Side-chain swaps in a minibinder against a DUF4174 domain-containing protein

Target, a DUF4174 domain-containing protein: MKNPLILKILILMSLFATKPMSAQNLDNHKWKHRTLIIKTAVDHSERFADQLLEFKDSNKELRERKLVLYAIRQDEFSFTDYTNNMENYTGKLPEKGIKPMLNANEAFEIILIGLDGGIKLRKNDIVSREELFSIIDAMPMRRNEMRN

Starting binder: SQLEKYLALKADYDALDFSSMAAMEKFALKIFKQYVELMKAPGPDEVIVDEIHKILERLLKNGVDLD

This is the structural model for those sequences.
Amino acid sequence: MKNPLILKILILMSLFATKPMSAQNLDNHKWKHRTLIIKTAVDHSERFADQLLEFKDSNKELRERKLVLYAIRQDEFSFTDYTNNMENYTGKLPEKGIKPMLNANEAFEIILIGLDGGIKLRKNDIVSREELFSIIDAMPMRRNEMRN
Amino acid sequence: SQLEKYLALKADYDALDFSSMAAMEKFALKIFKQYVELMKAPGPDEVIVDEIHKILERLLKNGVDLD
């Protein structure tokens, strides 16, 4: 068993460790956010638009569940952080992180990644807001959050 | 202090029965609650954060389904 002084020394030494930010986009969310990924491979996707509309006027409920959203059109993404005043930015989808998780053969995908970094939902059709929340609310960590 | 709270949970972790899924799940929820409180404070100790992440990862590898 390490004593408190040894732990303090280990703590100090790791303060100088750095990680490549570009290679760990999803790691930034682990244990902090639940990550929702919605992807379309086609222009003017009705399912993509309808899926985004499911979350209209749901900012509080999404924030309470620690959700962030990656809305992906082909090679571009739009990121929304519901936990941080609806912070939003866009960019080209990196080759690492999310892109390898997507199935290029599917025109529409929705993926939910839990706090533990595991995929909790993957579907190729619309998921209602109620179904999404039910999946999240059944998770042990979410149930514990709701109990206080 | 952040260190004192972590060391109390570390003692529980060191005595954890890894043959009991219920014990592991209960501990994982307890240490995650500390993690959430730690992350609310400005300037969380990054080494304590990293140690909590390692513990949670070990519990996941032992089959705990958390979130």
């Amino acid at each position: 068993m390490k004593n408190p002084l040894i732990l303090k020394i280990l703590i100090l030494m790791s303060l100088f460790a750095t990680k490549p930010m570009s290679a760990q986009n999803l790691d930034n969310h682990k244990w902090k956010h639940r990550t929702l990924i919605i992807k379309t491979a086609v222009d003017h996707s009705e399912r993509f638009a309808d899926q985004l509309l499911e979350f209209k006027d749901s900012n509080k409920e999404l924030r309470e569940r620690k959700l962030v959203l990656y809305a992906i059109r082909q090679d571009e993404f739009s990121f929304t952080d519901y936990t941080n005043n609806m912070e939003n930015y866009t960019g080209k989808l990196p080759e690492k992180g999310i892109k390898p998780m997507l199935n290029a053969n599917e025109a529409f995908e929705i993926i939910l990644i839990g706090l533990d970094g595991g995929i909790k939902l993957r579907k190729n059709d619309i998921v209602s807001r109620e179904e999404l929340f039910s999946i999240i609310d059944a998770m042990p960590m979410r149930r514990n959050e709701m109990r206080n | 202090s952040q260190l004192e709270k972590y060391l109390a949970l570390k003692a529980d972790y060191d005595a954890l029965d890894f043959s009991s899924m219920a014990a592991m799940e209960k501990f994982a929820l307890k240490i995650f609650k500390q993690y959430v409180e730690l992350m609310k404070a400005p300037g969380p100790d990054e080494v304590i954060v990293d140690e909590i992440h390692k513990i949670l990862e070990r519990l996941l590898k032992n089959g705990v389904d958390l979130d």

All structures and binding effects described here are predicted by computation, not measured.

Problem: If we introduce D45L+V47E+D67N into the starting binder, our first reference, should we expect it to improve?

Solution: No, expect a large decline. Binder D67 forms a salt bridge with target R34 and hydrogen bonds to the backbone of target L115 and D116, while positions 45 and 47 make no steady contact. The mutant cannot be placed reliably, so losing D67's charge is only a plausible cause.

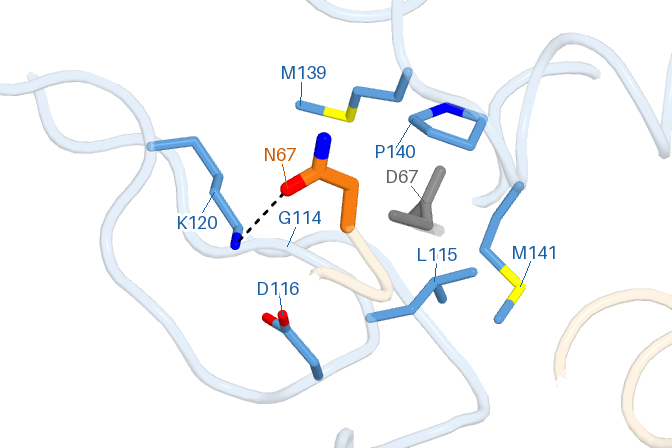
D67N near target L115, D116 and M141, with the old side chain gray, the new one orange and target residues blue. Only one of the repeated predictions is pictured each time, with dashes for its possible hydrogen bonds; a bond that most other predictions lack is treated as absent in the text.

Problem: Is L3F+D45A+L60D harmful or helpful to the complex?

Solution: Harmful, the prediction says. Of these binder positions, only L60 steadily touches the target, at W31 and D116. The mutant's pose is uncertain, but an aspartate there would probably pack poorly and repel target D116.

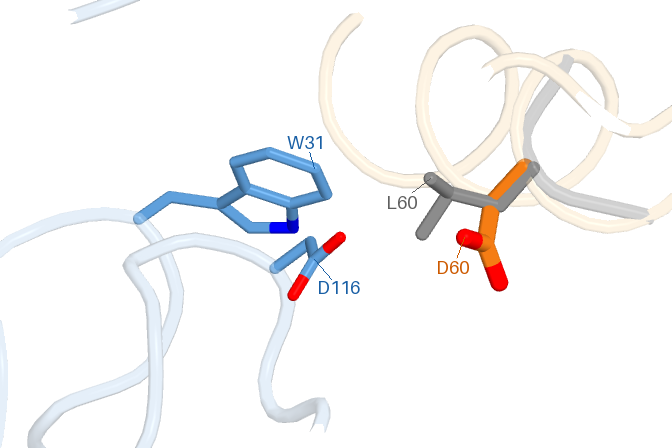
L60D, overlaid on the reference pose, near target W31 and D116.

Problem: Could you check whether L56M+E57D+L60V gives the target a stronger predicted partner?

Solution: Yes, a stronger partner is predicted, and it becomes the reference. The binder shifts: M56 reaches target M141 as well as W31, D57 keeps the salt bridge to target K30 and adds a hydrogen bond to W31, and V60 retains leucine's partners. Binder F32 trades target W31 and L115 for P140 and N144. Shorter side chains at 57 and 60 may seat the helix better, though no swap is tested alone.

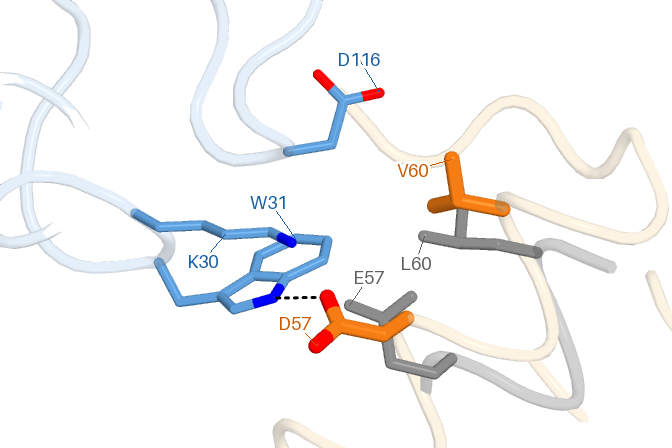
L60V and E57D with target K30, W31 and D116.

Problem: Rate K54N+D67T: helps, hurts, or neutral?

Solution: It is predicted to hurt. Binder position 54 has no steady contact either way. In a shifted pose, T67 offers target R34 a hydrogen bond instead of a salt bridge and loses the bonds to target L115's backbone, which likely explains the decline.

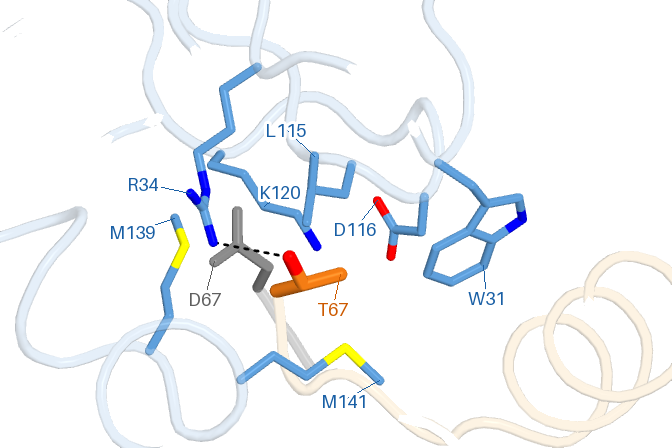
D67T with target R34, L115 and M141.

Problem: In your view, should Y35I+D57Y make the binder stick better?

Solution: No, predicted binding is far worse. The swaps remove Y35's hydrogen bond to the backbone of target W31 and the carboxylate that links D57 to target K30 and W31. No dependable pose emerges to show what the replacements do.

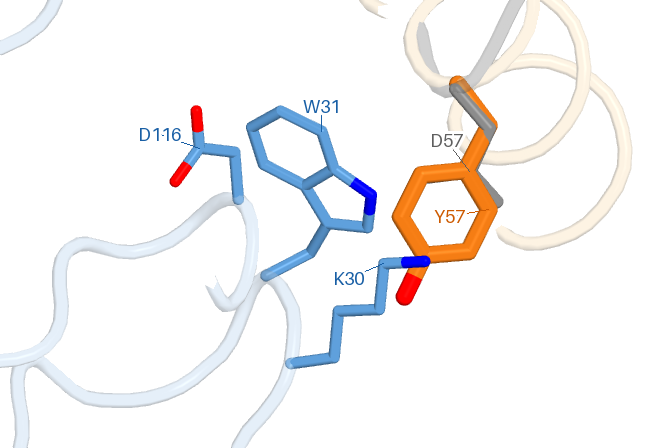
D57Y, overlaid on the reference pose, near target K30, W31 and D116.

Problem: Is the target expected to be bound less tightly after K33D+M56Y+D57G?

Solution: Yes, far less tightly in the prediction, with no trustworthy pose. Binder K33 only grazes target N144, so suspicion falls on the other swaps: glycine cannot pair with target K30, and tyrosine may crowd methionine's place against target W31 and M141.

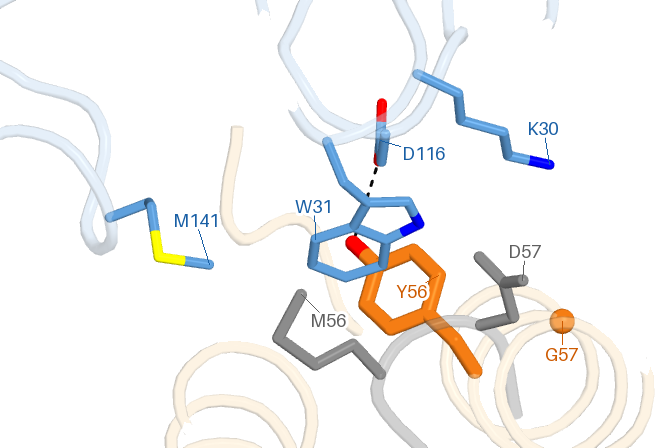
M56Y and D57G with target K30, W31 and M141.

Problem: If we introduce Y35V+K40F, should we expect the binder to improve?

Solution: Yes, expect a large improvement; this mutant is the new reference. V35 gives up the hydrogen bond to target W31 and just brushes target M141. F40 exchanges lysine's hydrogen bond to target N148 for packing against target K32 and K66. The ring may suit those lysines' hydrocarbon stems, but the contacts do not settle which swap matters.

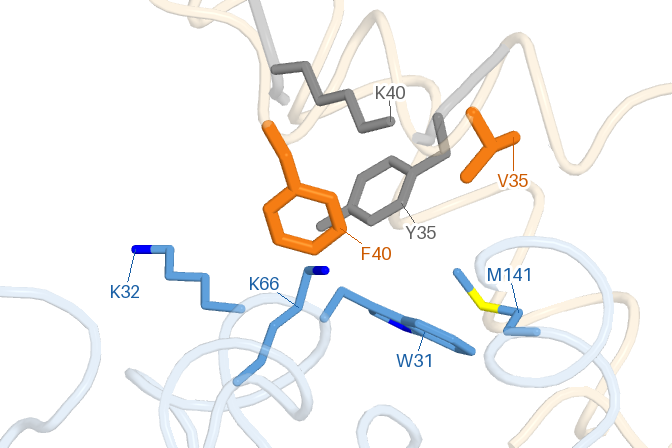
K40F and Y35V with target W31, K32, K66 and M141, the old binder overlaid on the new pose.

Problem: Is M39G+D57N+L66Q harmful or helpful to the complex?

Solution: Very harmful, by computation, and the pose is unresolved. N57 lacks the charge that pairs with target K30, and Q66 puts a polar group where leucine rests on target W31. Binder M39 hardly meets the target, though glycine could loosen its helix.

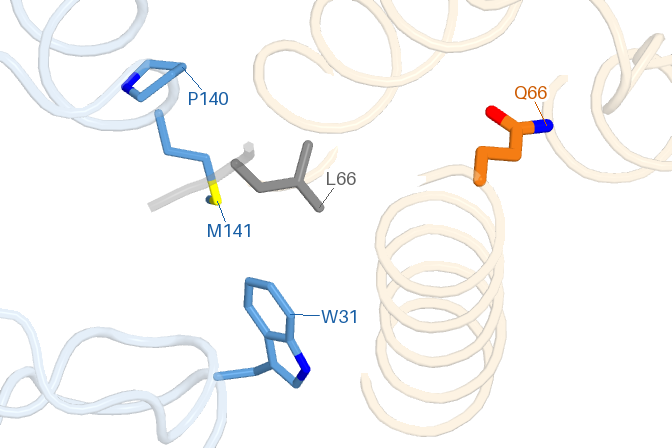
L66Q, overlaid on the reference pose, near target W31, P140 and M141.

Problem: Could you check whether F32M+M56Y+D67E makes a stronger predicted partner than the reference?

Solution: No, a much weaker one is predicted, without a convincing pose. Binder F32 and M56 both lie against target M141, while D67 holds target R34 and L115. Glutamate preserves the charge, so its extra length or altered packing at 32 or 56 may be responsible.

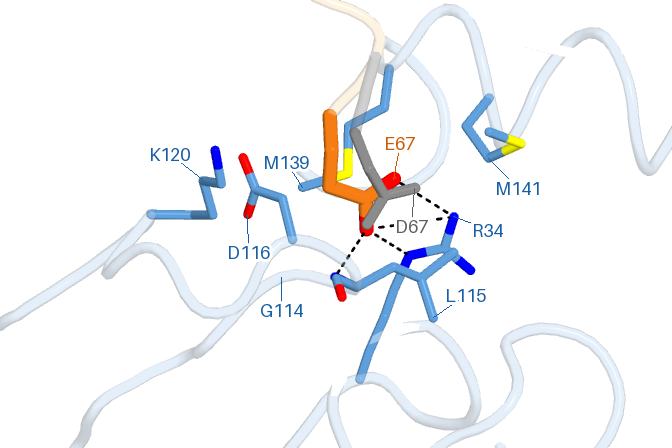
D67E with target R34, L115 and M139.

Problem: Rate Y6F+F32M+L66F: helps, hurts, or neutral?

Solution: It hurts modelled binding. Binder position 6 stays out of the interface, M32 keeps target P140, M141 and N144 as partners, and F66 adds packing on M141. However, binder M56 loses target M141 and binder F40 loses target K32. The ring at 66 may be displacing M56.

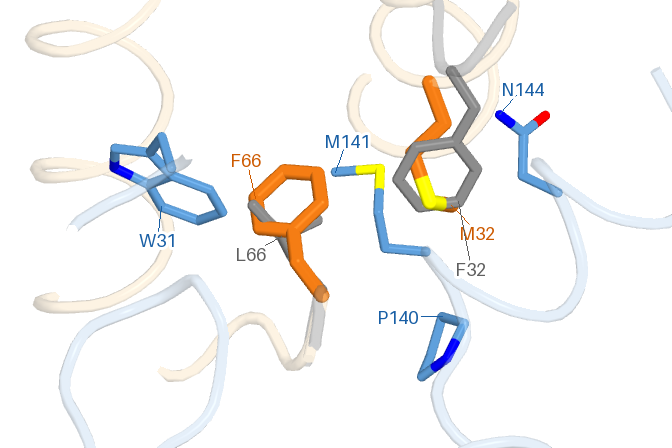
F32M and L66F with target W31, P140, M141 and N144.

Problem: Would you expect F32Y+K33L+D67Q to make the binder stick better?

Solution: No, computed binding is far worse. Q67 loses the salt bridge to target R34, plausibly the main cost. Y32 also leaves target P140 and N144 for E145, while binder position 33 remains marginal.

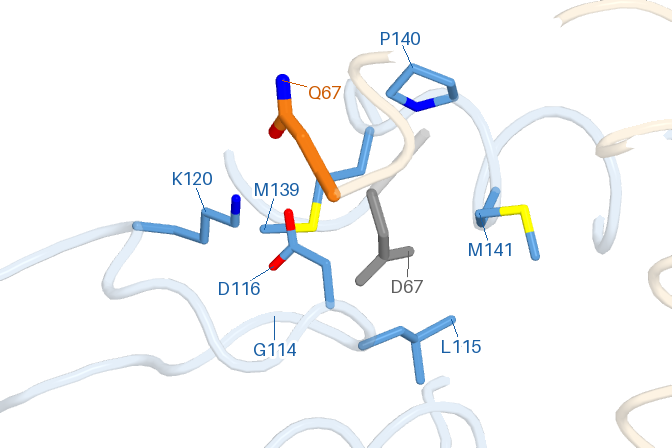
D67Q with target L115, K120, M139 and P140.

Problem: Will the modelled target be bound less tightly after F40R+L66F?

Solution: Yes, much looser binding is predicted. The pose shifts, and R40 finds no steady partner where phenylalanine lay against target K32 and K66. F66 again adds packing on target M141 as binder M56 loses it, so either swap could contribute.

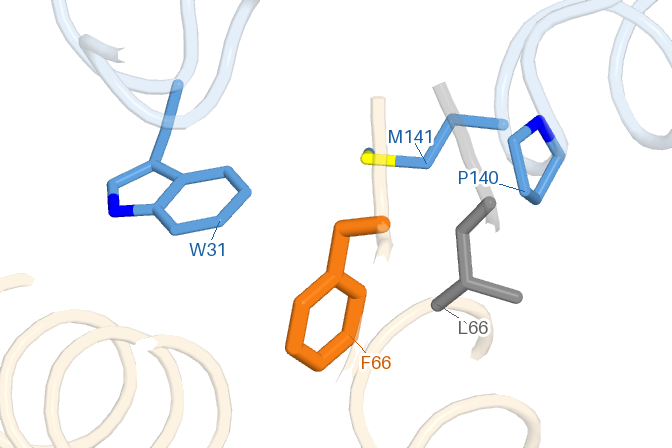
L66F with target W31, P140 and M141.

Problem: If we introduce L29E+F32M+F40K, should we expect the binder to improve?

Solution: Yes, improvement is expected, and this becomes the reference. Where L29 only skimmed target N144, E29 forms a salt bridge with target R147. M32 keeps phenylalanine's partners, K40 regains the backbone of target N148, and binder V35 and V36 settle against the target helix. The new charge pair is a likely contributor, though it is not isolated.

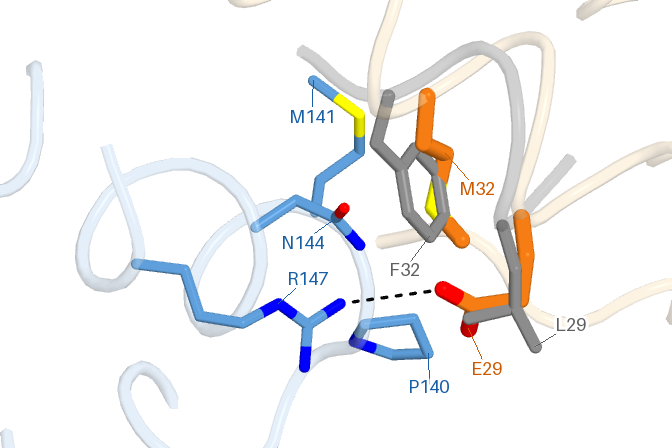
F32M and L29E with target P140, M141, N144 and R147.

Problem: Is M32V+D67F harmful or helpful to the complex?

Solution: Harmful, as modelled. The shorter V32 no longer reaches target P140, and F67 leaves target R34 and L115 for W31 and D116. The binder shifts and its E29 parts from target R147. Aromatic packing apparently cannot repay the lost salt bridges.

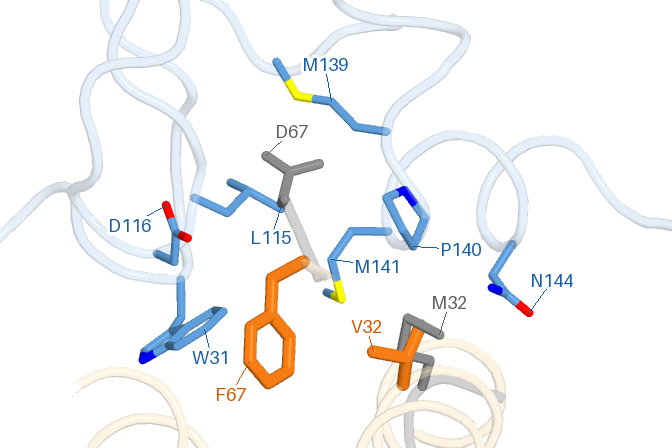
D67F and M32V with target W31, D116, P140, M141 and N144.

Problem: Could you check whether D57W+D67E gives the target a stronger predicted partner?

Solution: No, a far weaker one is expected. E67 keeps the salt bridge to target R34 but loses the backbone-to-backbone bond with target L115. W57 merely grazes target K30 and W31, giving up both a salt bridge and a hydrogen bond, probably the greater loss.

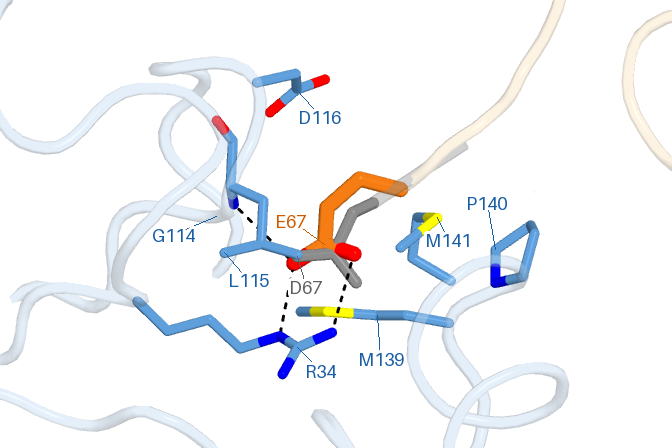
D67E with target R34, G114, L115, D116 and M139.

Problem: Rate K40L+M56F: helps, hurts, or neutral?

Solution: It is predicted to hurt greatly. L40 loses hold of target N148. F56 still touches target W31 and M141, but the bridge from binder E29 to target R147 disappears, as does binder V35's packing on M141. A rigid ring may fit here less well than flexible methionine.

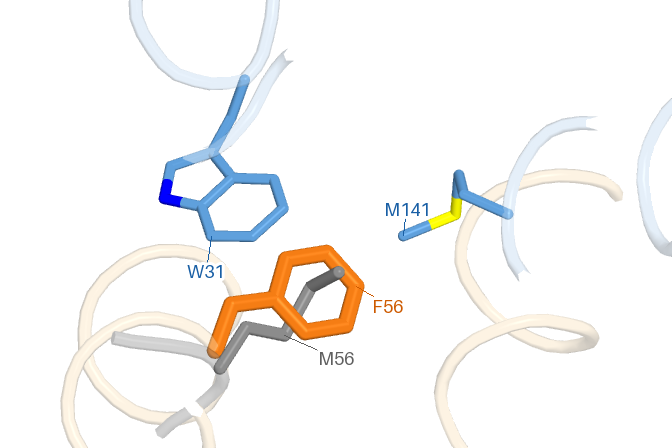
M56F with target W31 and M141.

Problem: In your view, should K40M+V60P+D65N make the binder stick better?

Solution: No, predicted binding falls sharply, and the mutant has no reliable placement. In the reference, K40 bonds to target N148, V60 sits against target W31 and D116, and D65 touches target P140. Proline probably disrupts the binder's third helix, although the other swaps may add to the cost.

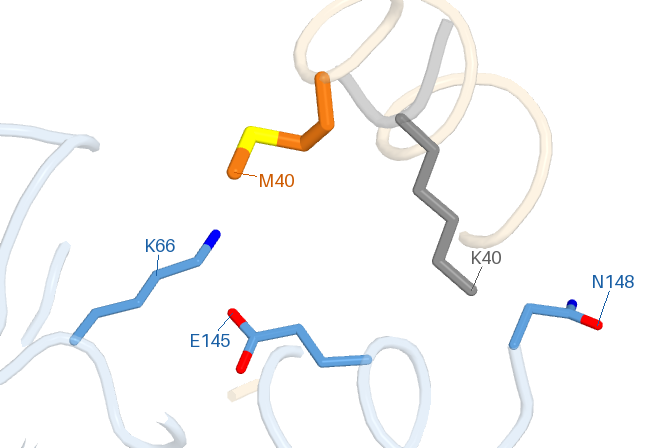
K40M, overlaid on the reference pose, near target K66, E145 and N148.

The best design carries L29E+F32M+Y35V+L56M+E57D+L60V, has a confidently modelled interface and is predicted to bind far better than the start.

Its sequence: SQLEKYLALKADYDALDFSSMAAMEKFAEKIMKQVVELMKAPGPDEVIVDEIHKIMDRLVKNGVDLD

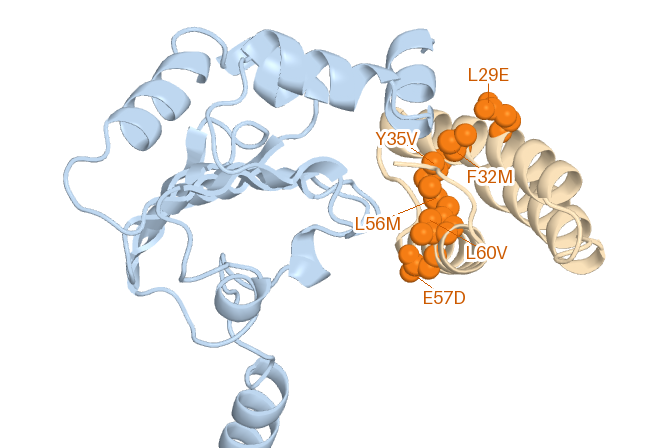
The final complex, with the target pale blue, the binder pale orange and side chains that differ from the start as orange spheres.

The predictions favor a binder that covers target W31 and M141 with nonpolar side chains and sets acids against the surrounding positive charges. Binder D57 pairs with target K30, D67 with target R34 and the L115 backbone, and E29 with target R147. Every mutant that replaces D57 or D67 fares worse, though always alongside other swaps.

For packing, the predictions favor methionine at binder positions 32 and 56, valine at 35 and 60, and leucine at 66, supported by H53 against target W31 and V36 against target N144 and E145. Binder position 40 can use lysine to reach target N148 or phenylalanine to meet target K32 and K66. They argue against aromatic rings at binder positions 56 and 66, aspartate or proline at 60, and neutralizing or lengthening the aspartates at 57 and 67.